# Nanobody variants against a Paracoccus CsbD family protein

The target is a CsbD family protein from Paracoccus.

Target sequence: MEWDRVAKNWLKLREDIQDKWSELSDEEIDIVAGNRERLAGKLQEKYGWTREHAEGEVDRFLRMGGTHGPGGGPDD

Starting nanobody, numbered sequentially: QVQLVETGGGLVQAGGSLRLSCVASGGTGYIAAMGWFRQAPGKERDFVAGILIRPGITYYQDSVKGRFTISRDNAKNTVYLQMNSLKPEDTAVYYCKAFASDRTRGSVAYEVWGRGTLVTVSS

Co-folded model of the target and the binder:
Amino acid sequence: MEWDRVAKNWLKLREDIQDKWSELSDEEIDIVAGNRERLAGKLQEKYGWTREHAEGEVDRFLRMGGTHGPGGGPDD
Amino acid sequence: QVQLVETGGGLVQAGGSLRLSCVASGGTGYIAAMGWFRQAPGKERDFVAGILIRPGITYYQDSVKGRFTISRDNAKNTVYLQMNSLKPEDTAVYYCKAFASDRTRGSVAYEVWGRGTLVTVSS
Repeated sequence: MEWDRVAKNWLKLREDIQDKWSELSDEEIDIVAGNRERLAGKLQEKYGWTREHAEGEVDRFLRMGGTHGPGGGPDD
Repeated sequence: QVQLVETGGGLVQAGGSLRLSCVASGGTGYIAAMGWFRQAPGKERDFVAGILIRPGITYYQDSVKGRFTISRDNAKNTVYLQMNSLKPEDTAVYYCKAFASDRTRGSVAYEVWGRGTLVTVSS
């Protein structure tokens, strides 16, 4: 049961990342493996952002993409 | 949709080894994760091992850590479960499961099970 949630969350996260940041290849998304810091670093690299800006974008994305439970909440 | 076929089940003595294979075929799109579950007589289907296919990150139920190894061959869309040091309590039907999406119509997520393969571990 717990692994099912890990797998489902990974599938959704991966699809959402690809949809939001189309400059990231499948391999680049796989390297980050759902790690917040790696995703921010990859975005910094691909889009030329400062680390702070990249981290802000990732945090906003995670709040909108919703590991917060069903329905995502009012921040959608 | 993807279809899953498990092979490699059979009868083995305690302490022995078996290697299960799960081949994913058909369908179009992305397989994000695959895993093995098992169901012993009278019990619910329980997680055994799983893998996030492209990153290669693996997960194990505590009772199988150190004895079982999940791996993948992405070129063949195949996931393996190497089972060593088998015990009678490992006797079960082992099922492969996949978490996938069909990208040809947008990201339509789905889950699919194989038919299972029987593993019997005799004392």

Every structure and outcome here comes from computation, with no affinity measured.

## Variant 1: L52I, F99K, G106R

How do these CDR2 and CDR3 changes compare with the starting binder?

Result: Predicted binding is essentially unchanged. Residue 52 shifts from target W10 to W3, V6 and A7. K99 adds a salt bridge to target D4 but loses phenylalanine's contact with K8, while R106 finds no lasting partner. Gains and losses may cancel, and the starting design stays.

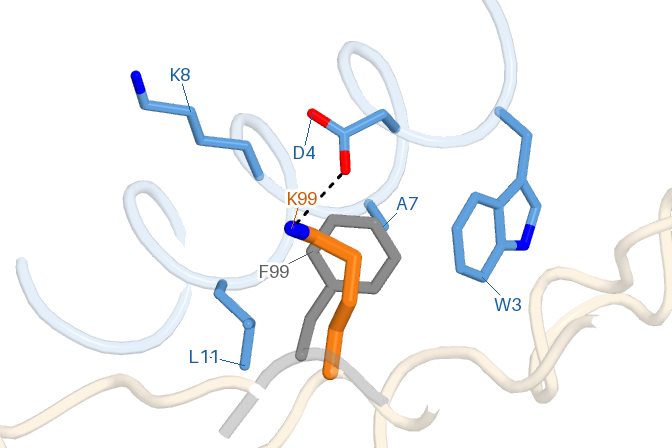
F99K beside target W3, D4, A7 and K8, with the old side chain gray, the new one orange and the target blue. Here and below, any dashes link polar atoms that lie close in one sampled model; only those that persist from model to model count as bonds in the text.

## Variant 2: L52I, R54A, P55L

What follows from three changes within CDR2?

Result: Together they are predicted to strengthen binding. I52 touches target V6 and A7 as well as W10. A54 gives up arginine's salt bridge but packs against target W10 and D30, and L55 reaches beyond W10 to target A33 and P70. Broader nonpolar contact may explain the gain, though no single change can be credited. All three carry forward.

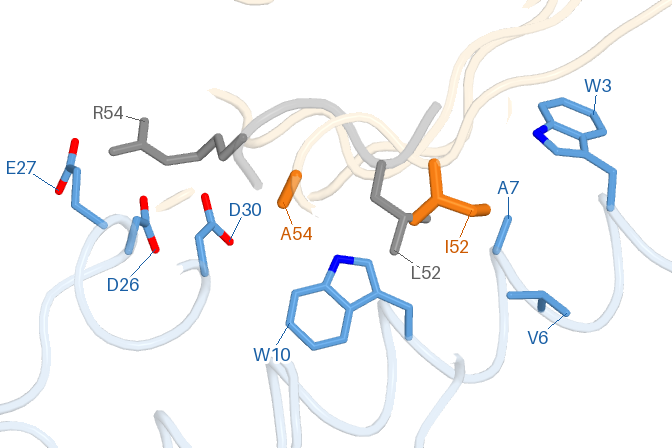
L52I and R54A near target V6, A7, W10 and D30.

## Variant 3: T104P

Does proline at this CDR3 position matter?

Result: The computed effect is neutral. Neither residue holds a steady target contact, although neighboring binder R105 now touches target Q18. The best design so far keeps T104.

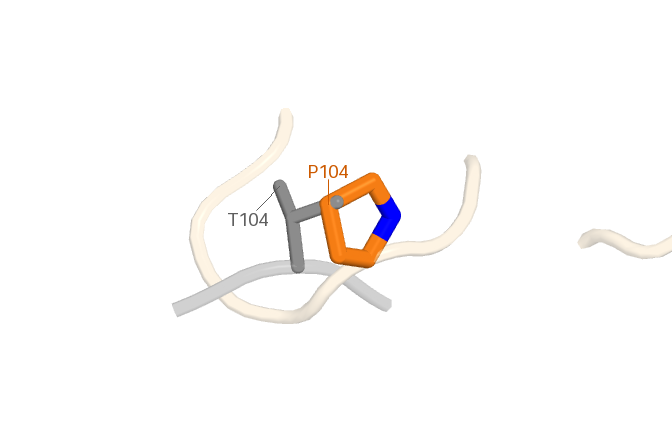
T104P, with no target residue near enough to draw.

## Variant 4: A54L, Y59F

How does a more hydrophobic CDR2 fare?

Result: The pair is computed to be unfavorable and is dropped. L54 trades target W10 for target A33, and binder Y30 loses its hydrogen bond to target D30. F59 retains tyrosine's contacts with target E2, W3 and V6, so bulk at 54 is the likelier, though unisolated, cause.

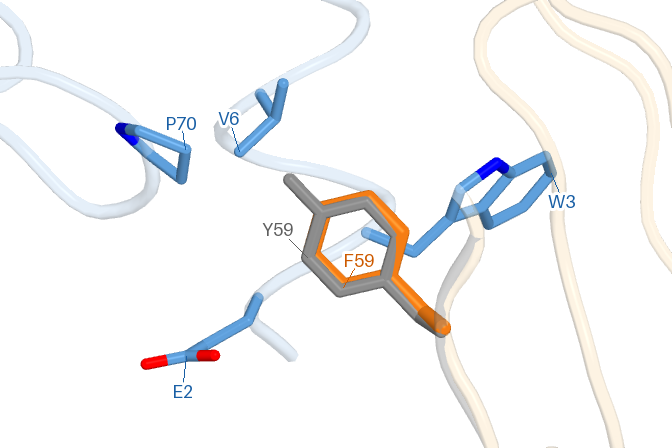
Y59F near target E2, W3 and V6, with the old binder laid onto the new pose.

## Variant 5: K97D, S101R, R103L

What happens when CDR3's charges are rearranged?

Result: Binding is predicted to weaken. R101 gains a salt bridge to target E15, but L103 forfeits arginine's bridge to target D26. D97 replaces attraction to target D4 with a nearby like charge, probably a further cost. None is kept.

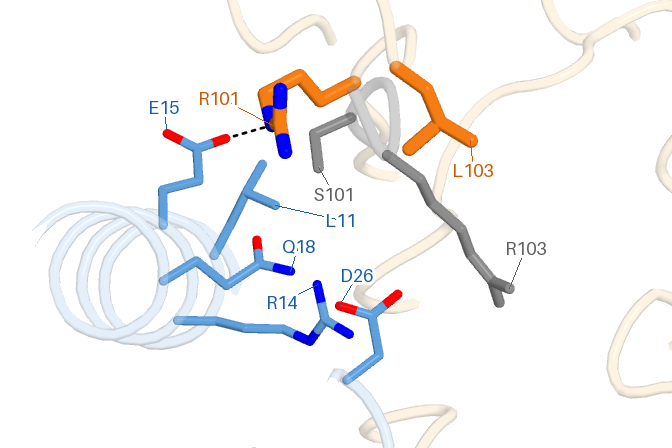
S101R and R103L near target R14, E15 and D26.

## Variant 6: G35V, F99S

What if CDR1 gains a side chain while CDR3 loses a ring?

Result: The pair is computed to be highly unfavorable and is discarded. Binder G35 grazes target W3, and F99 covers W3, D4, A7 and K8. Valine may crowd the tryptophan while serine leaves it exposed, but the variant cannot be placed reliably on the target, so the cause is uncertain.

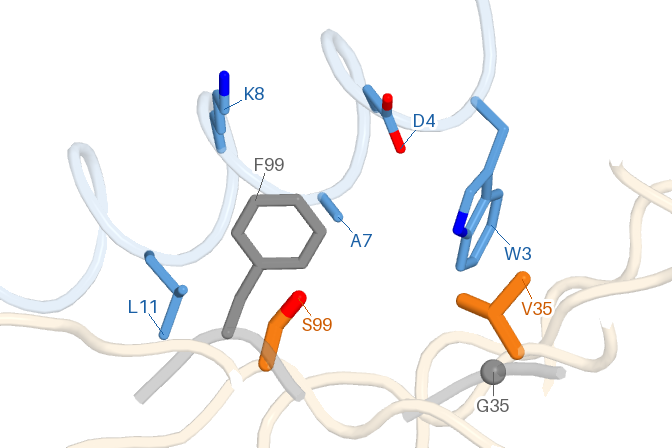
F99S and G35V around target W3, D4 and A7.

## Variant 7: Y59R

Can arginine replace this CDR2 aromatic residue?

Result: The change is predicted to weaken binding. Tyrosine lies against target E2, W3 and V6, whereas arginine touches only W3, and binder I51's backbone hydrogen bond to W3 disappears. A flat ring seems to suit this surface better, and Y59 stays.

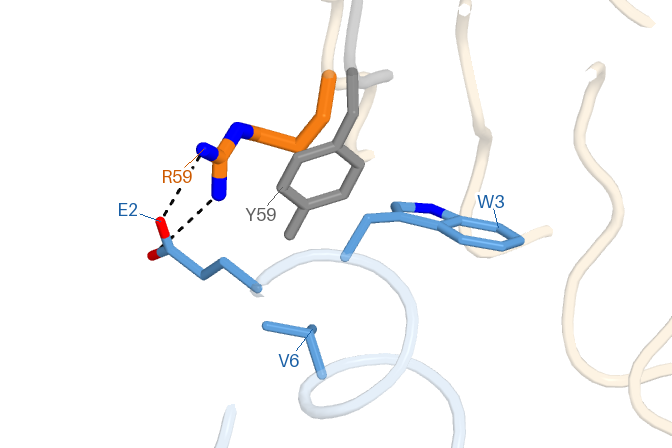
Y59R beside target E2, W3 and V6.

## Variant 8: S107G

What does removing this CDR3 side chain do?

Result: It is computed to be favorable. Serine's packing against target E15 largely vanishes, but binder T104 gains backbone hydrogen bonds to target R14 and Q18, and binder R105 meets Q18. Glycine's flexibility probably lets the loop settle against the helix. G107 joins the best design so far.

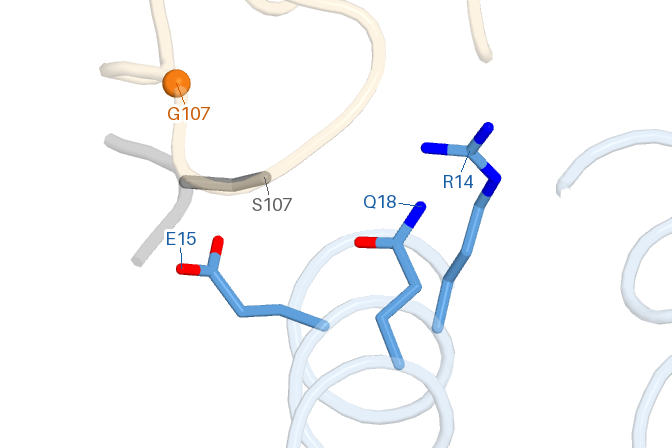
S107G near target R14, E15 and Q18.

## Variant 9: G106R

What is the effect of arginine alone at the adjacent CDR3 position?

Result: Weaker binding is predicted. Glycine only brushes target E15 and Q18, while arginine forms a salt bridge with D19. However, binder T104 loses both backbone hydrogen bonds, and binder R105 loses one to the target L24 backbone. Variant 1 tolerates R106, so the cost may depend on the loop arrangement that accompanies G107. G106 remains.

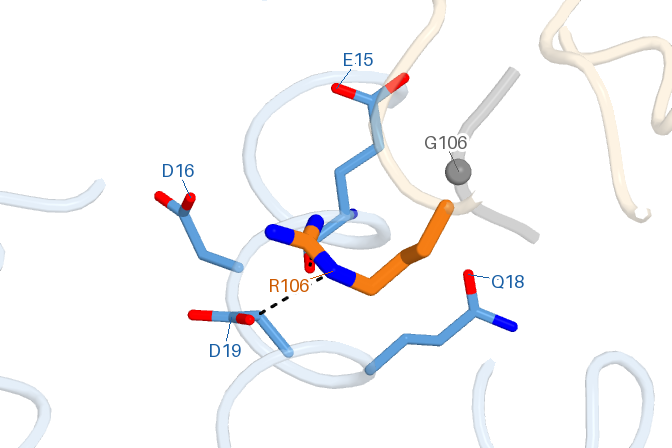
G106R near target E15, Q18 and D19.

## Variant 10: A33V

How does a slightly larger CDR1 side chain fare?

Result: Predicted binding weakens sharply. Binder A33 rests against target W3, and with valine no dependable complex emerges. The site probably lacks room for two more methyl groups, so alanine is retained.

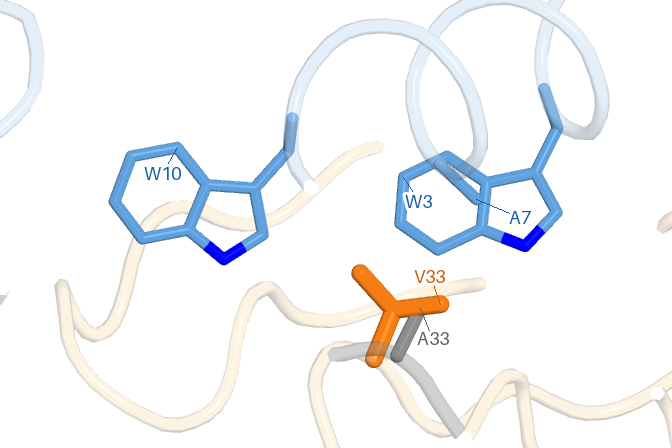
Binder A33V beside target W3, A7 and W10.

## Variant 11: I52P

Can proline stand in for isoleucine in CDR2?

Result: The change is computed to be unfavorable. Of isoleucine's partners, target V6, A7 and W10, proline keeps only V6. Binder I51 also loses its backbone hydrogen bond to target W3, suggesting a distorted strand. I52 stays.

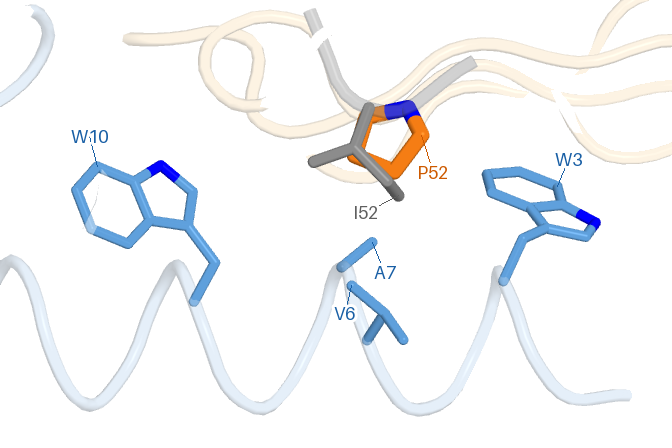
I52P near target V6, A7 and W10.

## Variant 12: Y30W, G107S

What comes of a larger CDR1 ring and serine's return to CDR3?

Result: This combination is predicted to weaken binding. Binder Y30 hydrogen-bonds to target W10 and D30, whereas tryptophan makes neither bond and lies against R14, E15 and D26. S107 touches target E15 again, and binder T104's backbone bonds disappear. Because this reverses variant 8, tryptophan's share of the loss is unclear. Neither change is adopted.

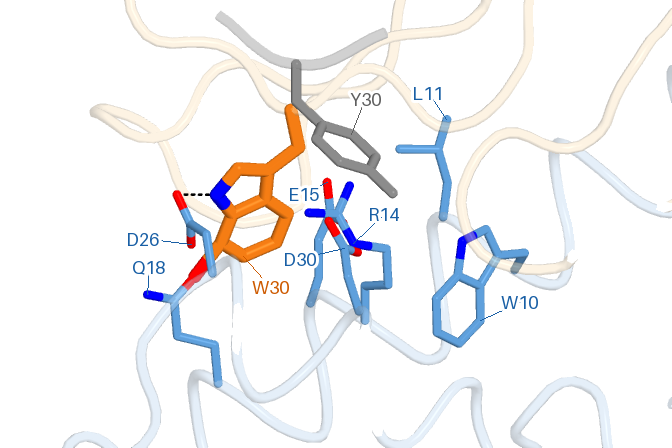
Y30W near target W10, R14, E15 and D30.

## Variant 13: I57T, F99K

How does lysine at CDR3 position 99 fare alongside a CDR2 threonine?

Result: The pair is predicted to strengthen binding, and both carry forward. Residue 57 has no steady target contact either way. K99 preserves packing against target W3, D4 and A7 and adds a salt bridge to D4, while binder M34 gains a backbone hydrogen bond to W3. These gains plausibly outweigh binder E111 losing its bridge to target K8 and sitting near D4. Neither change is isolated, however, and variant 1, also carrying K99, shows no net gain.

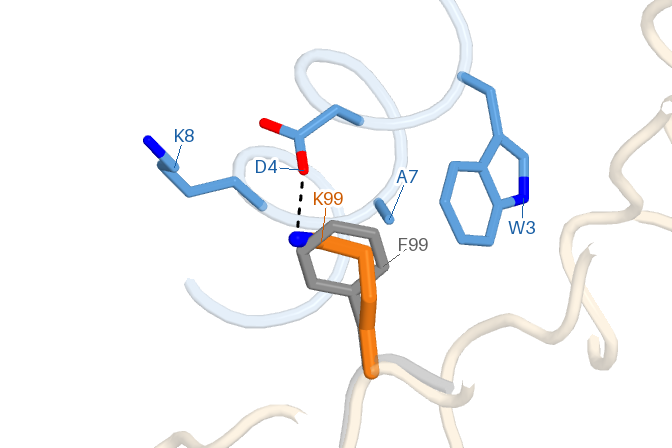
F99K beside target W3, D4, A7 and K8.

## Variant 14: K99I, T104L

What do two hydrophobic changes in CDR3 do?

Result: They are computed to be unfavorable and are set aside. I99 packs much as lysine does but cannot form a salt bridge with target D4. L104 loses threonine's hydrogen bonds to target R14, Q18 and D26. Either loss could contribute.

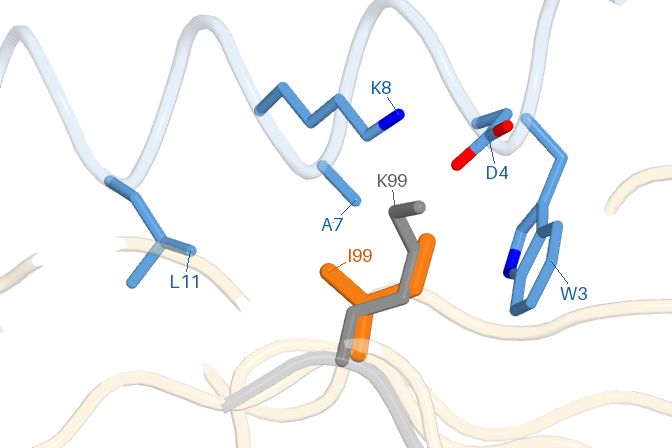
K99I beside target W3, D4 and A7.

## Variant 15: I52L

Are these two isomers interchangeable in CDR2?

Result: Much weaker binding is predicted. Leucine keeps target V6 and A7 but loses W10, while binder K97 gains a salt bridge to target D4. Isoleucine's branching may fit better in this design, though the contacts hardly explain so large a drop. I52 remains.

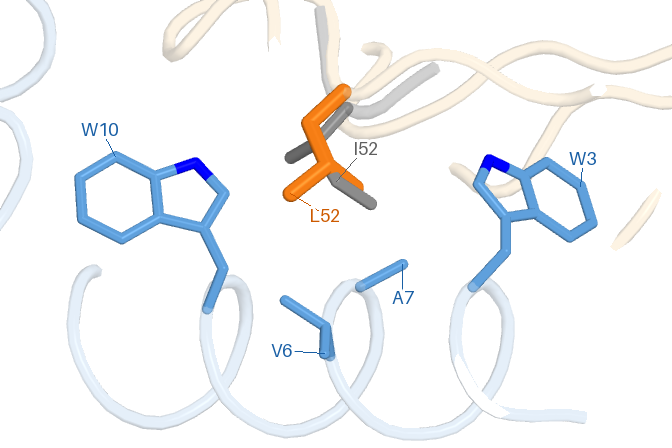
I52L near target V6, A7 and W10.

## Variant 16: T104L

What does this CDR3 change do by itself?

Result: Computed binding holds about level, and T104 stays. Leucine loses the hydrogen bond to target D26 but keeps the backbone bonds to R14 and Q18. The backbone seems to matter most here, and variant 14's loss points toward K99I, alone or in combination.

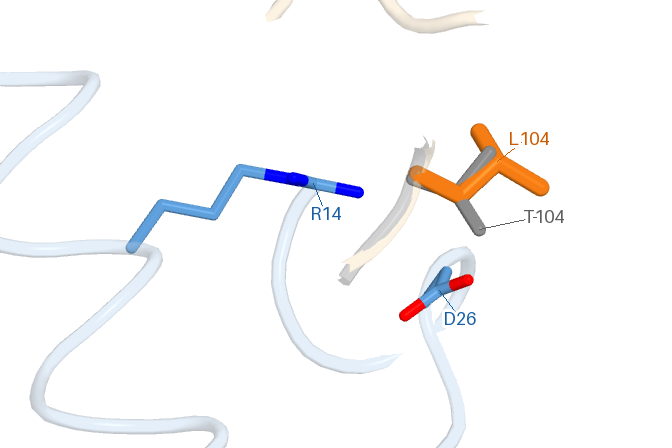
T104L near target R14 and D26.

## Variant 17: G50N, K97L, A109V

How do one CDR2 change and two CDR3 changes act together?

Result: The trio is computed to be strongly unfavorable and is not kept. N50 and V109 turn glancing contacts with target W3 and L11, respectively, into packing, and L97 touches W3 as lysine does. Yet binder M34 and I51 both lose their backbone hydrogen bonds to W3, perhaps because added bulk displaces it.

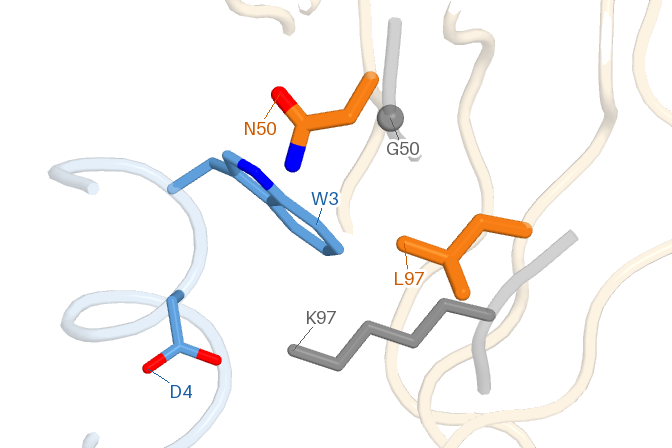
K97L and G50N near target W3 and D4.

## Variant 18: T28N

Does swapping polar residues in CDR1 make a difference?

Result: Predicted binding hardly moves, consistent with neither residue steadily touching the target. T28 stays.

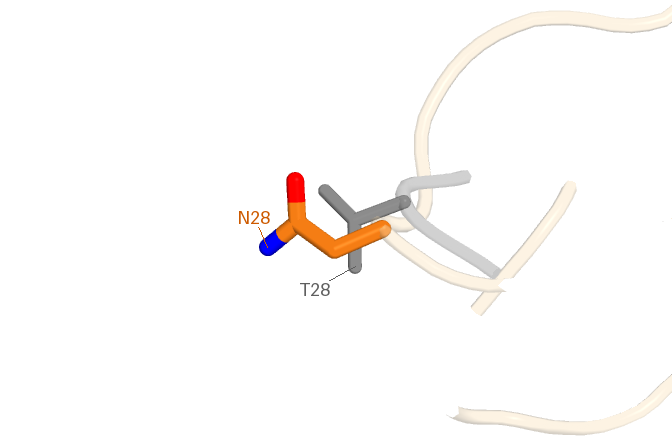
T28N, with no target residue close enough to show.

## What this target wants from a binder

The best design overall is variant 13, carrying L52I, R54A, P55L, I57T, F99K and S107G. It is predicted to bind far better than the start, with moderate confidence in the modelled interface.

Final sequence: QVQLVETGGGLVQAGGSLRLSCVASGGTGYIAAMGWFRQAPGKERDFVAGIIIALGTTYYQDSVKGRFTISRDNAKNTVYLQMNSLKPEDTAVYYCKAKASDRTRGGVAYEVWGRGTLVTVSS

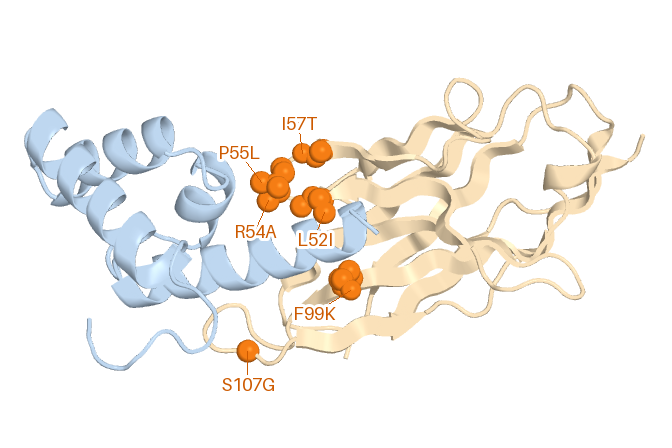
The final complex, with the target pale blue, the binder pale orange and changed side chains as orange spheres.

The predictions favor a close fit around target W3, supplied by binder A33, framework F37 and F47, aromatic Y59, and backbone hydrogen bonds from M34 and I51. Small residues at binder positions 35 and 50 probably preserve that space. Lysines at 97 and 99 suit the region, offering nonpolar stems to W3 and positive charge near target D4.

Around target W10, the models favor binder I52, small A54 and nonpolar L55, with Y30 hydrogen-bonding to target W10 and D30. In CDR3, glycines at 106 and 107 appear to let residue 104's backbone meet target R14 and Q18, while R105 pairs with target D26.

The predictions argue against extra bulk at binder position 33, leucine or proline at 52, arginine at 59, and new salt bridges that come at the expense of backbone hydrogen bonds.